Q: One glutamate on a helix of this target, a primosomal protein from Actinomycetota, meets two tyrosines and an arginine of an antibody Fv. What surrounds it?

The target: MAQDPRNALSQLMAALERHLEAVSSKRNDDDATVEQAYYQLEDAFLNYEEALGEKYGEYLPIALAEDEE

The starting Fv: VH: QVQLPESGPRLVKPSETLSLTCSVSGESVSTLGVYWTWIRQHPGKGLEWIGNILNGGIKSYSPSLKTRLTISIDTSKNQFYLRLNSATAADTAVYYCARSAYIRDSSGKLNRVMSVWGQGTTVTVSS VL: DIVMTQSPLSLPVTPGEPASISCRSSQSVLNQFGKNYLDWYLQKPGQSPQLLIYLASKRFSGVPDRFSGSGSGTYFTLKISRVEAEDVGVYYCMQTLEFPRTFGQGTKVEIK

Computed backbone of the complex, before any changes:
């Protein structure tokens, strides 16, 4: 079930902040914290695009890594 | 179409470094949002995820291999690599590279899938 | 690590009959947004694995509709409504909720 886009946006903003903190605090040789933050950011991003599409029919300008012809 | 042929020595001596190359064609290894992935399969056993690298150098490694494992990208050659130090007979396996990336499903939603795999290369660790 | 356990490990089938494979996870693979991060692969003899099902129930492009996935949380099922000779091979589930990614042990489907 898609969230309200405003709530999904807030979650995405928080995930972006957590990811930046993780990247800026990164210790050498162990990316686990950065990877976890990246994965959580990915989930929040997809959730926001889903909420936006469902309520308003609007999609983000994302290039697909794998296109169908 | 994206293709991921693996290459490298097929026979590795114990204690030496197992090194493999995945050559990426049909797409840049720099494409955003792609996990460039290594997976292996031991003789008569199932699949084991080894690790992946995101564009920009962010890496994730299997905890059981982490102390011996390096995954890296060379953007100029459009390749990514597996290096596994201090090889033992337990590292004998078929090694696959794979690409985890977004697709857009029939309802227009983005989803991550690992749908492109190399053909696999057999590495034997033996005296 | 999330341990994935498949059943059965060996599944002899007769062409035309249904087949069912289960996959259990040691903890939920449902994310905070209600998505089940569980994929199914088929590795045909002598081939690389190929994706069949993603997010527990979505068929990947080109996968025949005789394949279906279902389940949520910790228990998942892959069904083949009518097995064909080309469906032989080893089937794997894989969780993608967290790192490390982990596979089930595999289920070998073969014609009896």
């Amino acid at each position: 079930m898609a969230q309200d886009p405003r709530n999904a946006l807030s979650q995405l903003m928080a995930a972006l902040e957590r990811h930046l903190e993780a990247v800026s605090s990164k210790r050498n040789d162990d990316d686990a914290t950065v990877e976890q933050a990246y994965y959580q950011l990915e989930d929040a991003f997809l959730n926001y695009e889903e909420a936006l599409g469902e309520k308003y029919g609007e999609y983000l300008p994302i290039a697909l890594a794998e296109d169908e012809e | 179409q994206v293709q991921l042929p693996e290459s490298g020595p097929r026979l590795v001596k114990p204690s030496e470094t197992l090194s493999l190359t995945c050559s990426v064609s049909g797409e840049s290894v720099s494409t955003l949002g792609v996990y460039w992935t290594w997976i292996r399969q031991h003789p008569g056993k199932g699949l084991e995820w080894i690790g992946n690298i995101l564009n920009g150098g962010i890496k994730s490694y299997s905890p059981s291999l982490k102390t011996r494992l390096t995954i890296s990208i060379d953007t100029s050659k459009n390749q990514f690599y597996l290096r596994l130090n201090s090889a033992t007979a337990a590292d004998t396996a078929v090694y696959y590279c794979a690409r985890s990336a977004y697709i857009r499903d029939s309802s227009g939603k983005l989803n991550r899938v690992m749908s492109v795999w190399g053909q696999g290369t057999t590495v034997t660790v033996s005296s | 690590d999330i341990v994935m356990t498949q059943s059965p490990l060996s599944l002899p089938v007769t062409p035309g009959e249904p087949a069912s494979i289960s996959c259990r996870s040691s903890q939920s693979v449902l994310n905070q947004f209600g998505k089940n991060y569980l994929d199914w692969y088929l590795q045909k003899p002598g081939q690389s694995p190929q994706l069949l099902i993603y997010l527990a129930s979505k068929r990947f492009s080109g996968v025949p509709d005789r394949f279906s996935g279902s389940g949520s949380g910790t228990y998942f099922t892959l069904k083949i409504s009518r097995v064909e000779a080309e469906d032989v091979g080893v089937y794997y589930c894989m969780q993608t909720l967290e790192f490390p990614r982990t596979f089930g042990q595999g289920t070998k489907v073969e014609i009896k």

A: That is target E42, contacted by VH Y35, Y102 and R112, with each chain numbered sequentially. CDR-H2 covers target V34, E35 and Y38, CDR-L1 lies around target D43, and CDR-H3 reaches target E49, E50 and the acidic tail. All structures and outcomes here come from computation, not measurement.

Q: Say whether VH L110Y + VH R112Y + VL N31R hurts or helps binding.

A: It hurts badly in the prediction, so the starting design remains the running best. The mutations remove VH R112's salt bridge to target E42 and replace the leucine against target L46 and E49. No reliable pose emerges, so the new contacts are unknown.

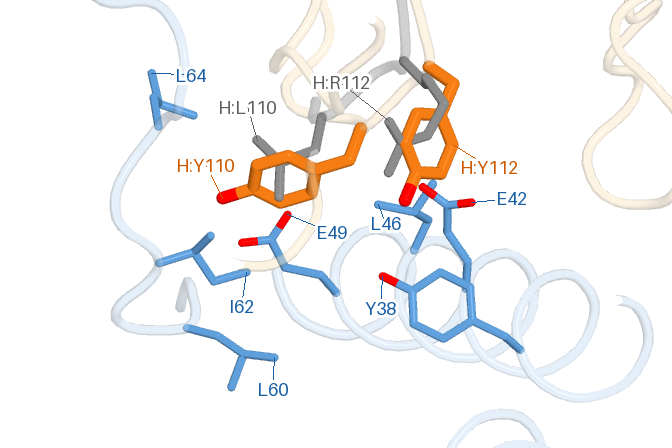
VH L110Y + R112Y laid onto the earlier pose near target E42, L46 and E49, with old side chains gray, new ones orange and target residues blue. Each close-up shows one of several predicted models, with close polar atoms joined by dashes; some don't hold up in repeat predictions, and the text doesn't count them.

Q: Tell me if VH L54I + G57I + N111R compromises binding.

A: It doesn't; predicted binding strengthens, and all three mutations carry forward. In CDR-H2, VH I54 adds target Y39 to its contact with Y38, while VH I57 only grazes target D29. In CDR-H3, VH R111 pairs with target E50, where the asparagine had no stable partner. Packing or charge could be responsible.

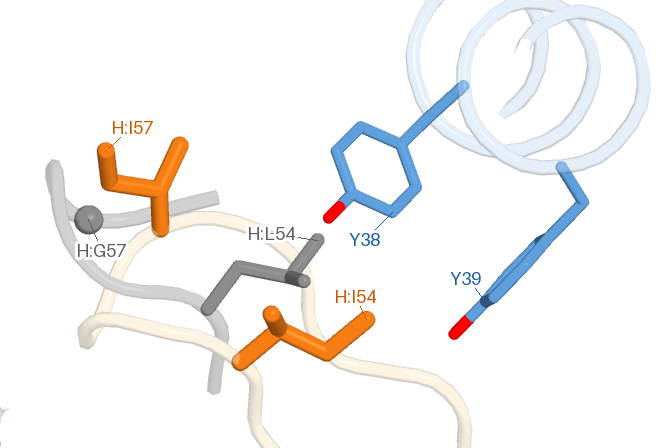
VH L54I + G57I with target Y38 and Y39.

Q: Could VH Y35F + G108R weaken the interaction?

A: Unlikely; it is predicted to stay similar, and neither mutation is kept. Lacking the hydroxyl, VH F35 loses the hydrogen bond to target E42 but lies against target Y38 and Y39. VH R108 adds packing with target Y59. Either that hydrogen bond is dispensable or the changes offset each other.

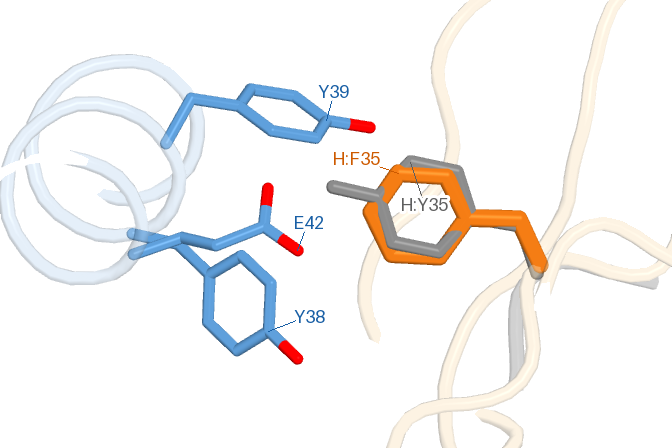
VH Y35F with target Y38, Y39 and E42.

Q: After VH R111Y + R112N, how well does the Fv bind?

A: Probably less well than the running best, by prediction. Both CDR-H3 salt bridges, to target E50 and E42, disappear. VH Y111 finds no lasting partner, and VH N112 hardly reaches target E42. Neutral side chains seem poor substitutes opposite these carboxylates.

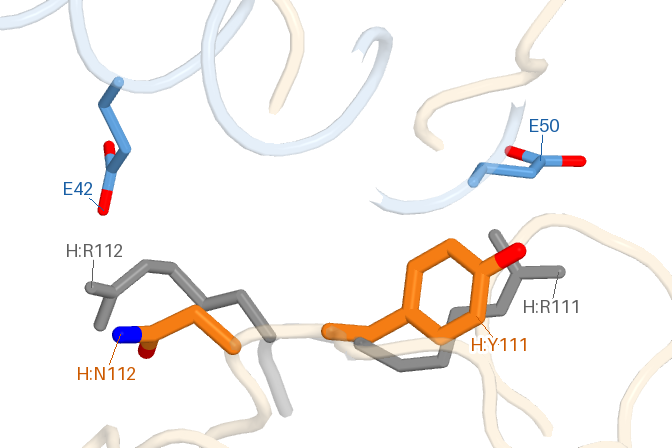
VH R111Y + R112N with target E42 and E50.

Q: Does VH G33E + Y35S + S107P + R112W hurt or help?

A: It is predicted to hurt greatly, with no dependable pose. Target E42's tyrosine and arginine partners at VH 35 and 112 are replaced together, and a glutamate arrives near an acidic surface. Proline may also disturb VH 107's backbone hydrogen bond to target Y59.

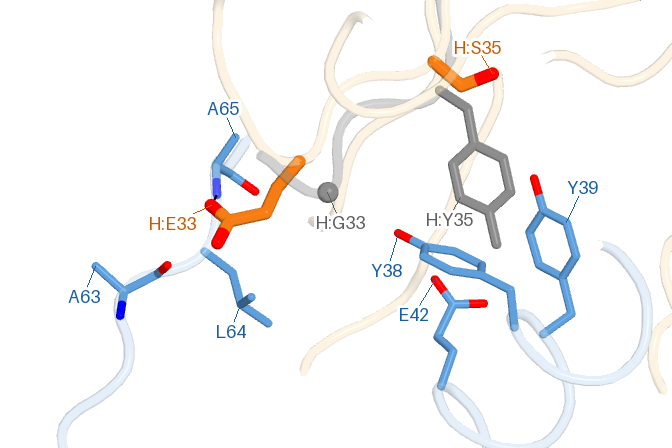
VH G33E + Y35S with target Y38, Y39 and E42.

Q: Tell me if VH N52H + VH L110Y + VL N31I compromises binding.

A: Yes, modelled binding is compromised. VH H52 keeps the hydrogen bond to target Y39, and VL I31 gives up only a marginal contact. VH Y110 leaves target F45 and L46 and hydrogen-bonds to target E66. The pose shifts, perhaps because the ring fits poorly where leucine sat.

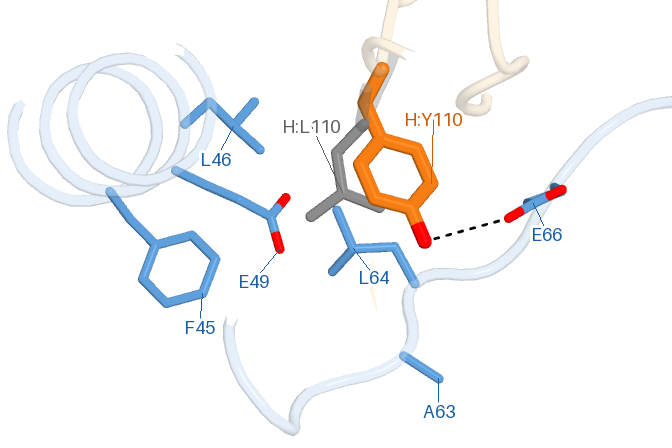
VH L110Y with target F45, L46, E49, L64 and E66.

Q: Could VH L110F + VL F33S weaken the interaction?

A: Yes, the prediction is weaker binding. VH F110 keeps target L46 and L64 but loses F45 and E49. In CDR-L1, the VL F33 ring spans target Q11, D43, A44 and N47, whereas serine reaches only Q3 and N47. Added bulk or lost coverage could explain the accompanying shift in pose.

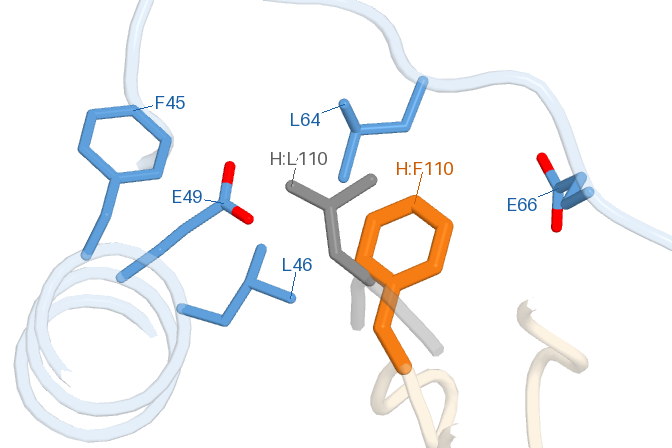
VH L110F with target F45, L46, L64 and E66.

Q: After VH Y102K + VH G108Y + VL N31R + VL Y37T, how well does it bind?

A: Far less well, according to the prediction, and no trustworthy pose remains. Two tyrosines that both pack and hydrogen-bond are gone: VH Y102 at target E42 and VL Y37 at target D43. Extra positive charge apparently cannot rescue this combination.

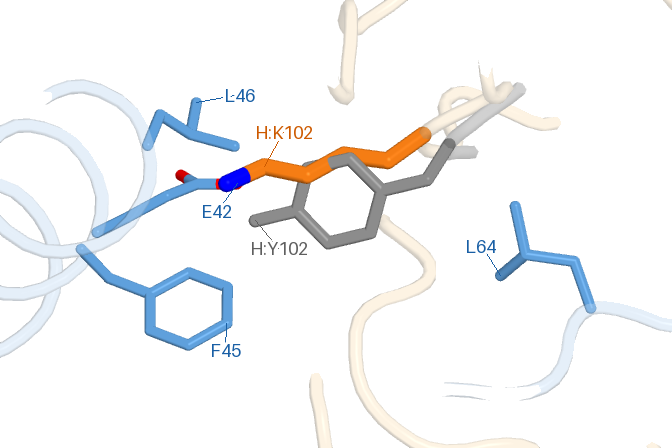
VH Y102K laid onto the earlier pose near target E42, F45, L46 and L64.

Q: Say whether VH T31V + L110R hurts or helps.

A: It helps predicted binding, and this design becomes the running best. VH R110 gives up some of leucine's packing but still rests on target L46, forms salt bridges with target E49 and E66, and hydrogen-bonds to the target I62 backbone. A long aliphatic stem with a charged tip plausibly suits this hydrophobic patch rimmed by acids. In CDR-H1, VH V31 gains contact with target A65 and may share the credit.

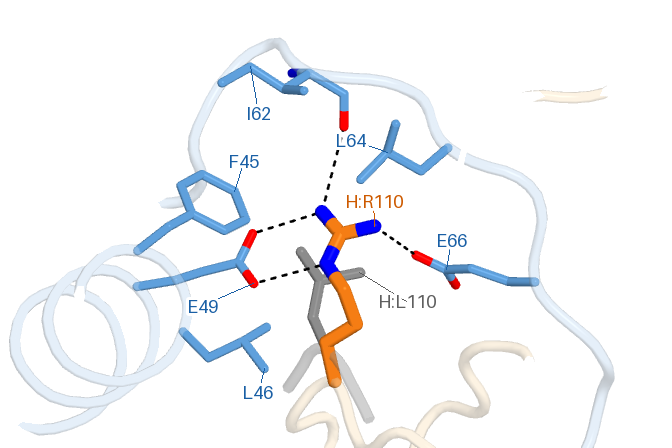
VH L110R with target L46, E49, I62 and E66.

Q: Tell me if VH Y35W + S60P + R112Q compromises binding.

A: Yes, severely in the prediction. VH W35 packs against target E42 without tyrosine's hydrogen bond, VH P60 loses serine's bond to target Y39, and neutral VH Q112 cannot keep the salt bridge to target E42. Packing seemingly fails to replace these polar links.

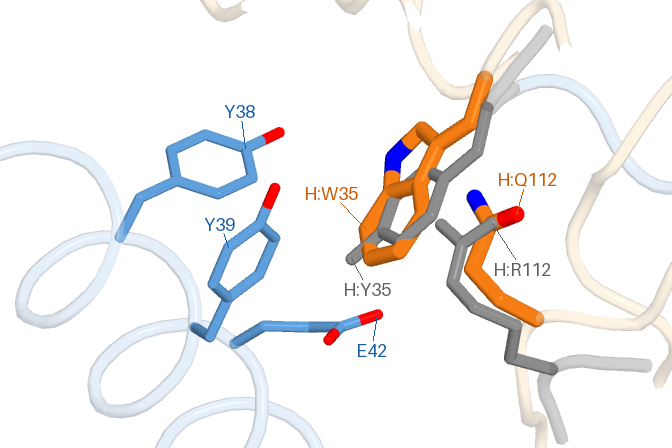
VH Y35W + R112Q with target Y38, Y39 and E42.

Q: Could VH E27L + VH K109R + VL Y37R weaken the interaction?

A: Unlikely; it is expected to strengthen it, and all three join the running best. VH R109 keeps lysine's salt bridge to target E54 and adds a hydrogen bond to the target G53 backbone. VL R37 trades tyrosine's packing and hydrogen bond for a salt bridge with target D43. VH L27 makes no stable contact, though removing a negative charge may ease repulsion.

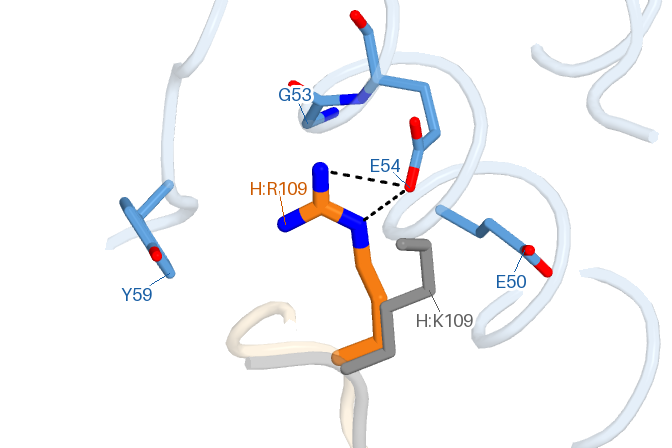
VH K109R with target E50, G53 and E54.

Q: After VH L32Q + Y102R + S115I, how well does it bind?

A: Probably far less well, as modelled. VH R102 pairs with target E42 but loses tyrosine's packing against E42 and L46 and its backbone bond to target D67. VH Q32 loses a backbone bond to target A65, VH I115 stays peripheral, and the pose moves. The ring at VH 102 may matter more than a charge.

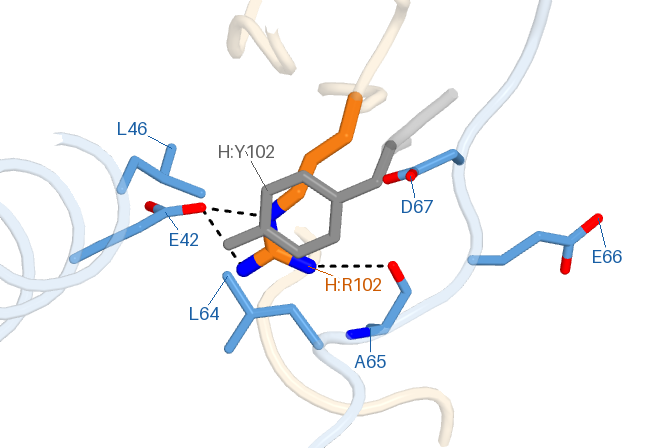
VH Y102R with target E42, L46, L64 and D67.

Q: Does VH L32I + VH N55F + VL V29L + VL S61Y hurt or help?

A: It helps in the prediction, and all four carry forward. VH I32 keeps the backbone bond to target A65 and adds packing against target L64. In CDR-L2, VL Y61 covers target E68 and E69, where serine met only E69. Both may hold the tail more snugly. VH F55 and VL L29 have no steady contacts to explain any contribution.

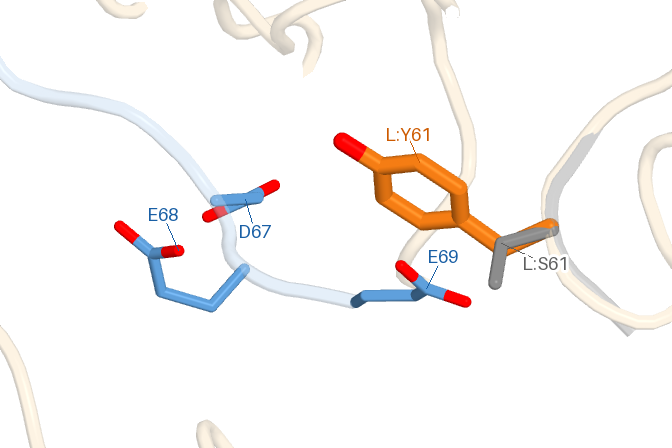
VL S61Y with target D67, E68 and E69.

Q: Tell me if VH Y35R + VH R104Y + VH R110T + VL Y61F compromises binding.

A: Yes, predicted binding falls sharply, and the pose shifts. Short VH T110 loses the links to target E49, I62 and E66, while VH Y104 touches E66 without a salt bridge. VH R35 pairs with target E42 but leaves Y39, and VL F61 lets go of target E68. Stripping both arginines from target E66 is plausibly costly.

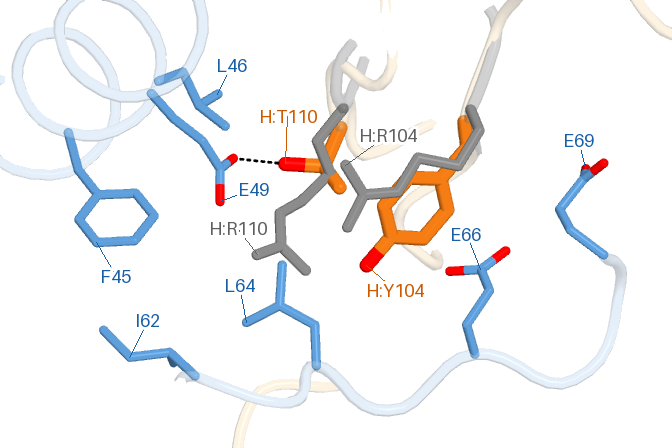
VH R104Y + R110T with target L46, E49, I62 and E66.

Q: Could VH R99P + Y102I + I103V weaken the interaction?

A: Yes, it is predicted to weaken it greatly. All three CDR-H3 positions release target D67, losing a salt bridge, a backbone hydrogen bond and packing, respectively. VH I102 retains target L64 but reaches neither E42 nor L46. The tyrosine appears to help tie helix and tail together.

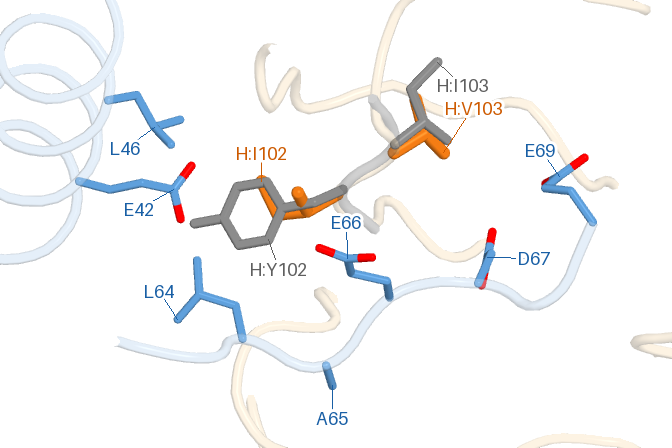
VH Y102I + I103V with target E42, L46, L64 and D67.

Q: After VH R104L + VH G108N + VL N31S + VL F33Y, how well does it bind?

A: Less well than the running best, by prediction. VH L104 cannot keep the salt bridge to target E66, and VL Y33 loses target Q11 while holding the ring's other contacts. VH 108 and VL 31 have little contact either way. VH I32 also loses target L64 and A65, suggesting a looser hold on the tail.

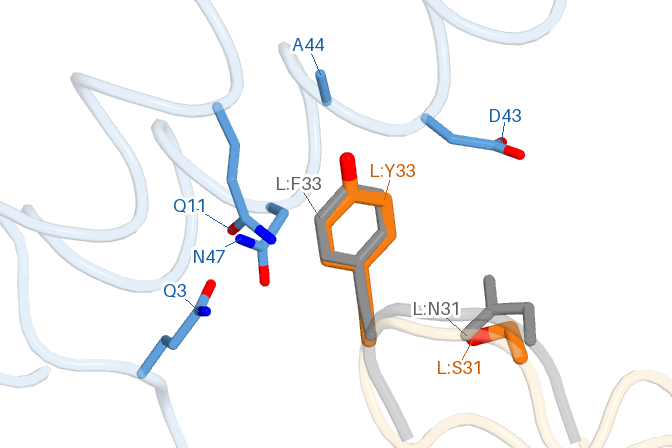
VL N31S + F33Y with target Q11, D43, A44 and N47.

Q: Say whether VH R99L + VL F33L hurts or helps.

A: It hurts predicted binding severely, and the Fv cannot be placed reliably. One leucine removes the charge facing target D67; the other replaces the flat ring across target Q11, D43, A44 and N47. Either loss could dominate.

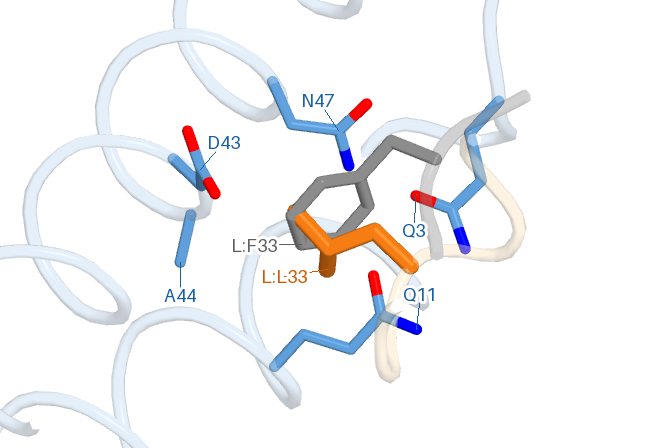
VL F33L with target Q11, D43, A44 and N47.

Q: Tell me if VH R109K + R110L compromises binding.

A: Yes, restoring these starting residues lowers predicted binding. VH K109 still pairs with target E54 but loses the bond to the G53 backbone. VH L110 packs against target L46 and E49 without arginine's salt bridges or its bond to target I62. This supports the arginines as a pair, without separating their effects.

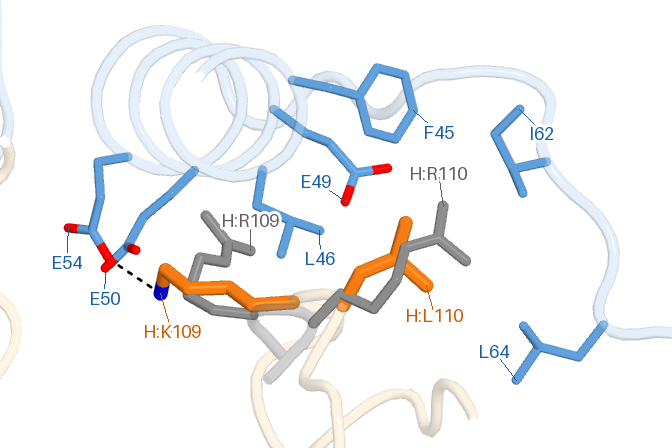
VH R109K + R110L with target L46, E49, E54 and I62.

Q: Which design is best overall?

A: The one combining VH E27L + T31V + L32I + L54I + N55F + G57I + K109R + L110R + N111R with VL V29L + Y37R + S61Y. It is predicted to bind far better than the start, with a confidently modelled interface.

Its sequence: VH: QVQLPESGPRLVKPSETLSLTCSVSGLSVSVIGVYWTWIRQHPGKGLEWIGNIIFGIIKSYSPSLKTRLTISIDTSKNQFYLRLNSATAADTAVYYCARSAYIRDSSGRRRRVMSVWGQGTTVTVSS VL: DIVMTQSPLSLPVTPGEPASISCRSSQSLLNQFGKNRLDWYLQKPGQSPQLLIYLASKRFYGVPDRFSGSGSGTYFTLKISRVEAEDVGVYYCMQTLEFPRTFGQGTKVEIK

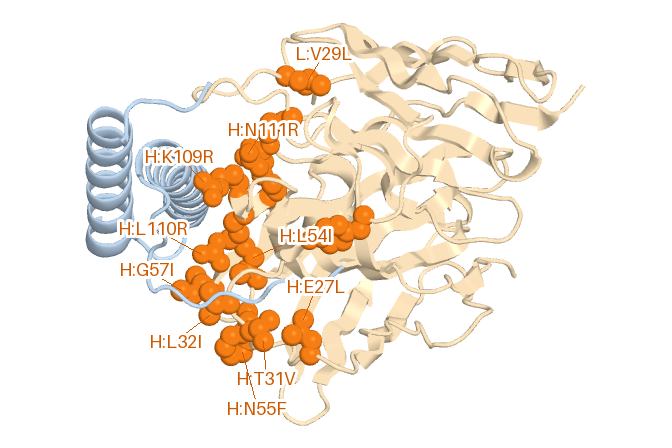
The whole final complex, target pale blue and binder pale orange, with side chains that differ from the start as orange spheres.

Q: What does this target want from a binder?

A: The predictions favor positive charges placed against specific acids: VH R112 at target E42, VH R111 and VL K35 at target E50, VH R109 at target E54, VH R104 at target E66, VH R99 at target D67 and VL R37 at target D43. At VH 110, they favor an arginine that crosses target L46 and L64 to reach E49 and E66.

They also favor rings at VH Y102, between helix and tail, and VL F33, over target D43 and A44. VH 35 appears to accept tyrosine or phenylalanine. VH I54 packs against target Y38 and Y39, while VH V31, VH I32 and VL Y61 line the tail.

The predictions argue against neutral replacements at VH 99, 104 or 112, aromatic or small residues at VH 110, and replacing VH Y102 or VL F33. Because the mutations come in groups, each preference is an inference. Together they suggest adding charge where an acid is within reach, while preserving the aromatic packing beside it.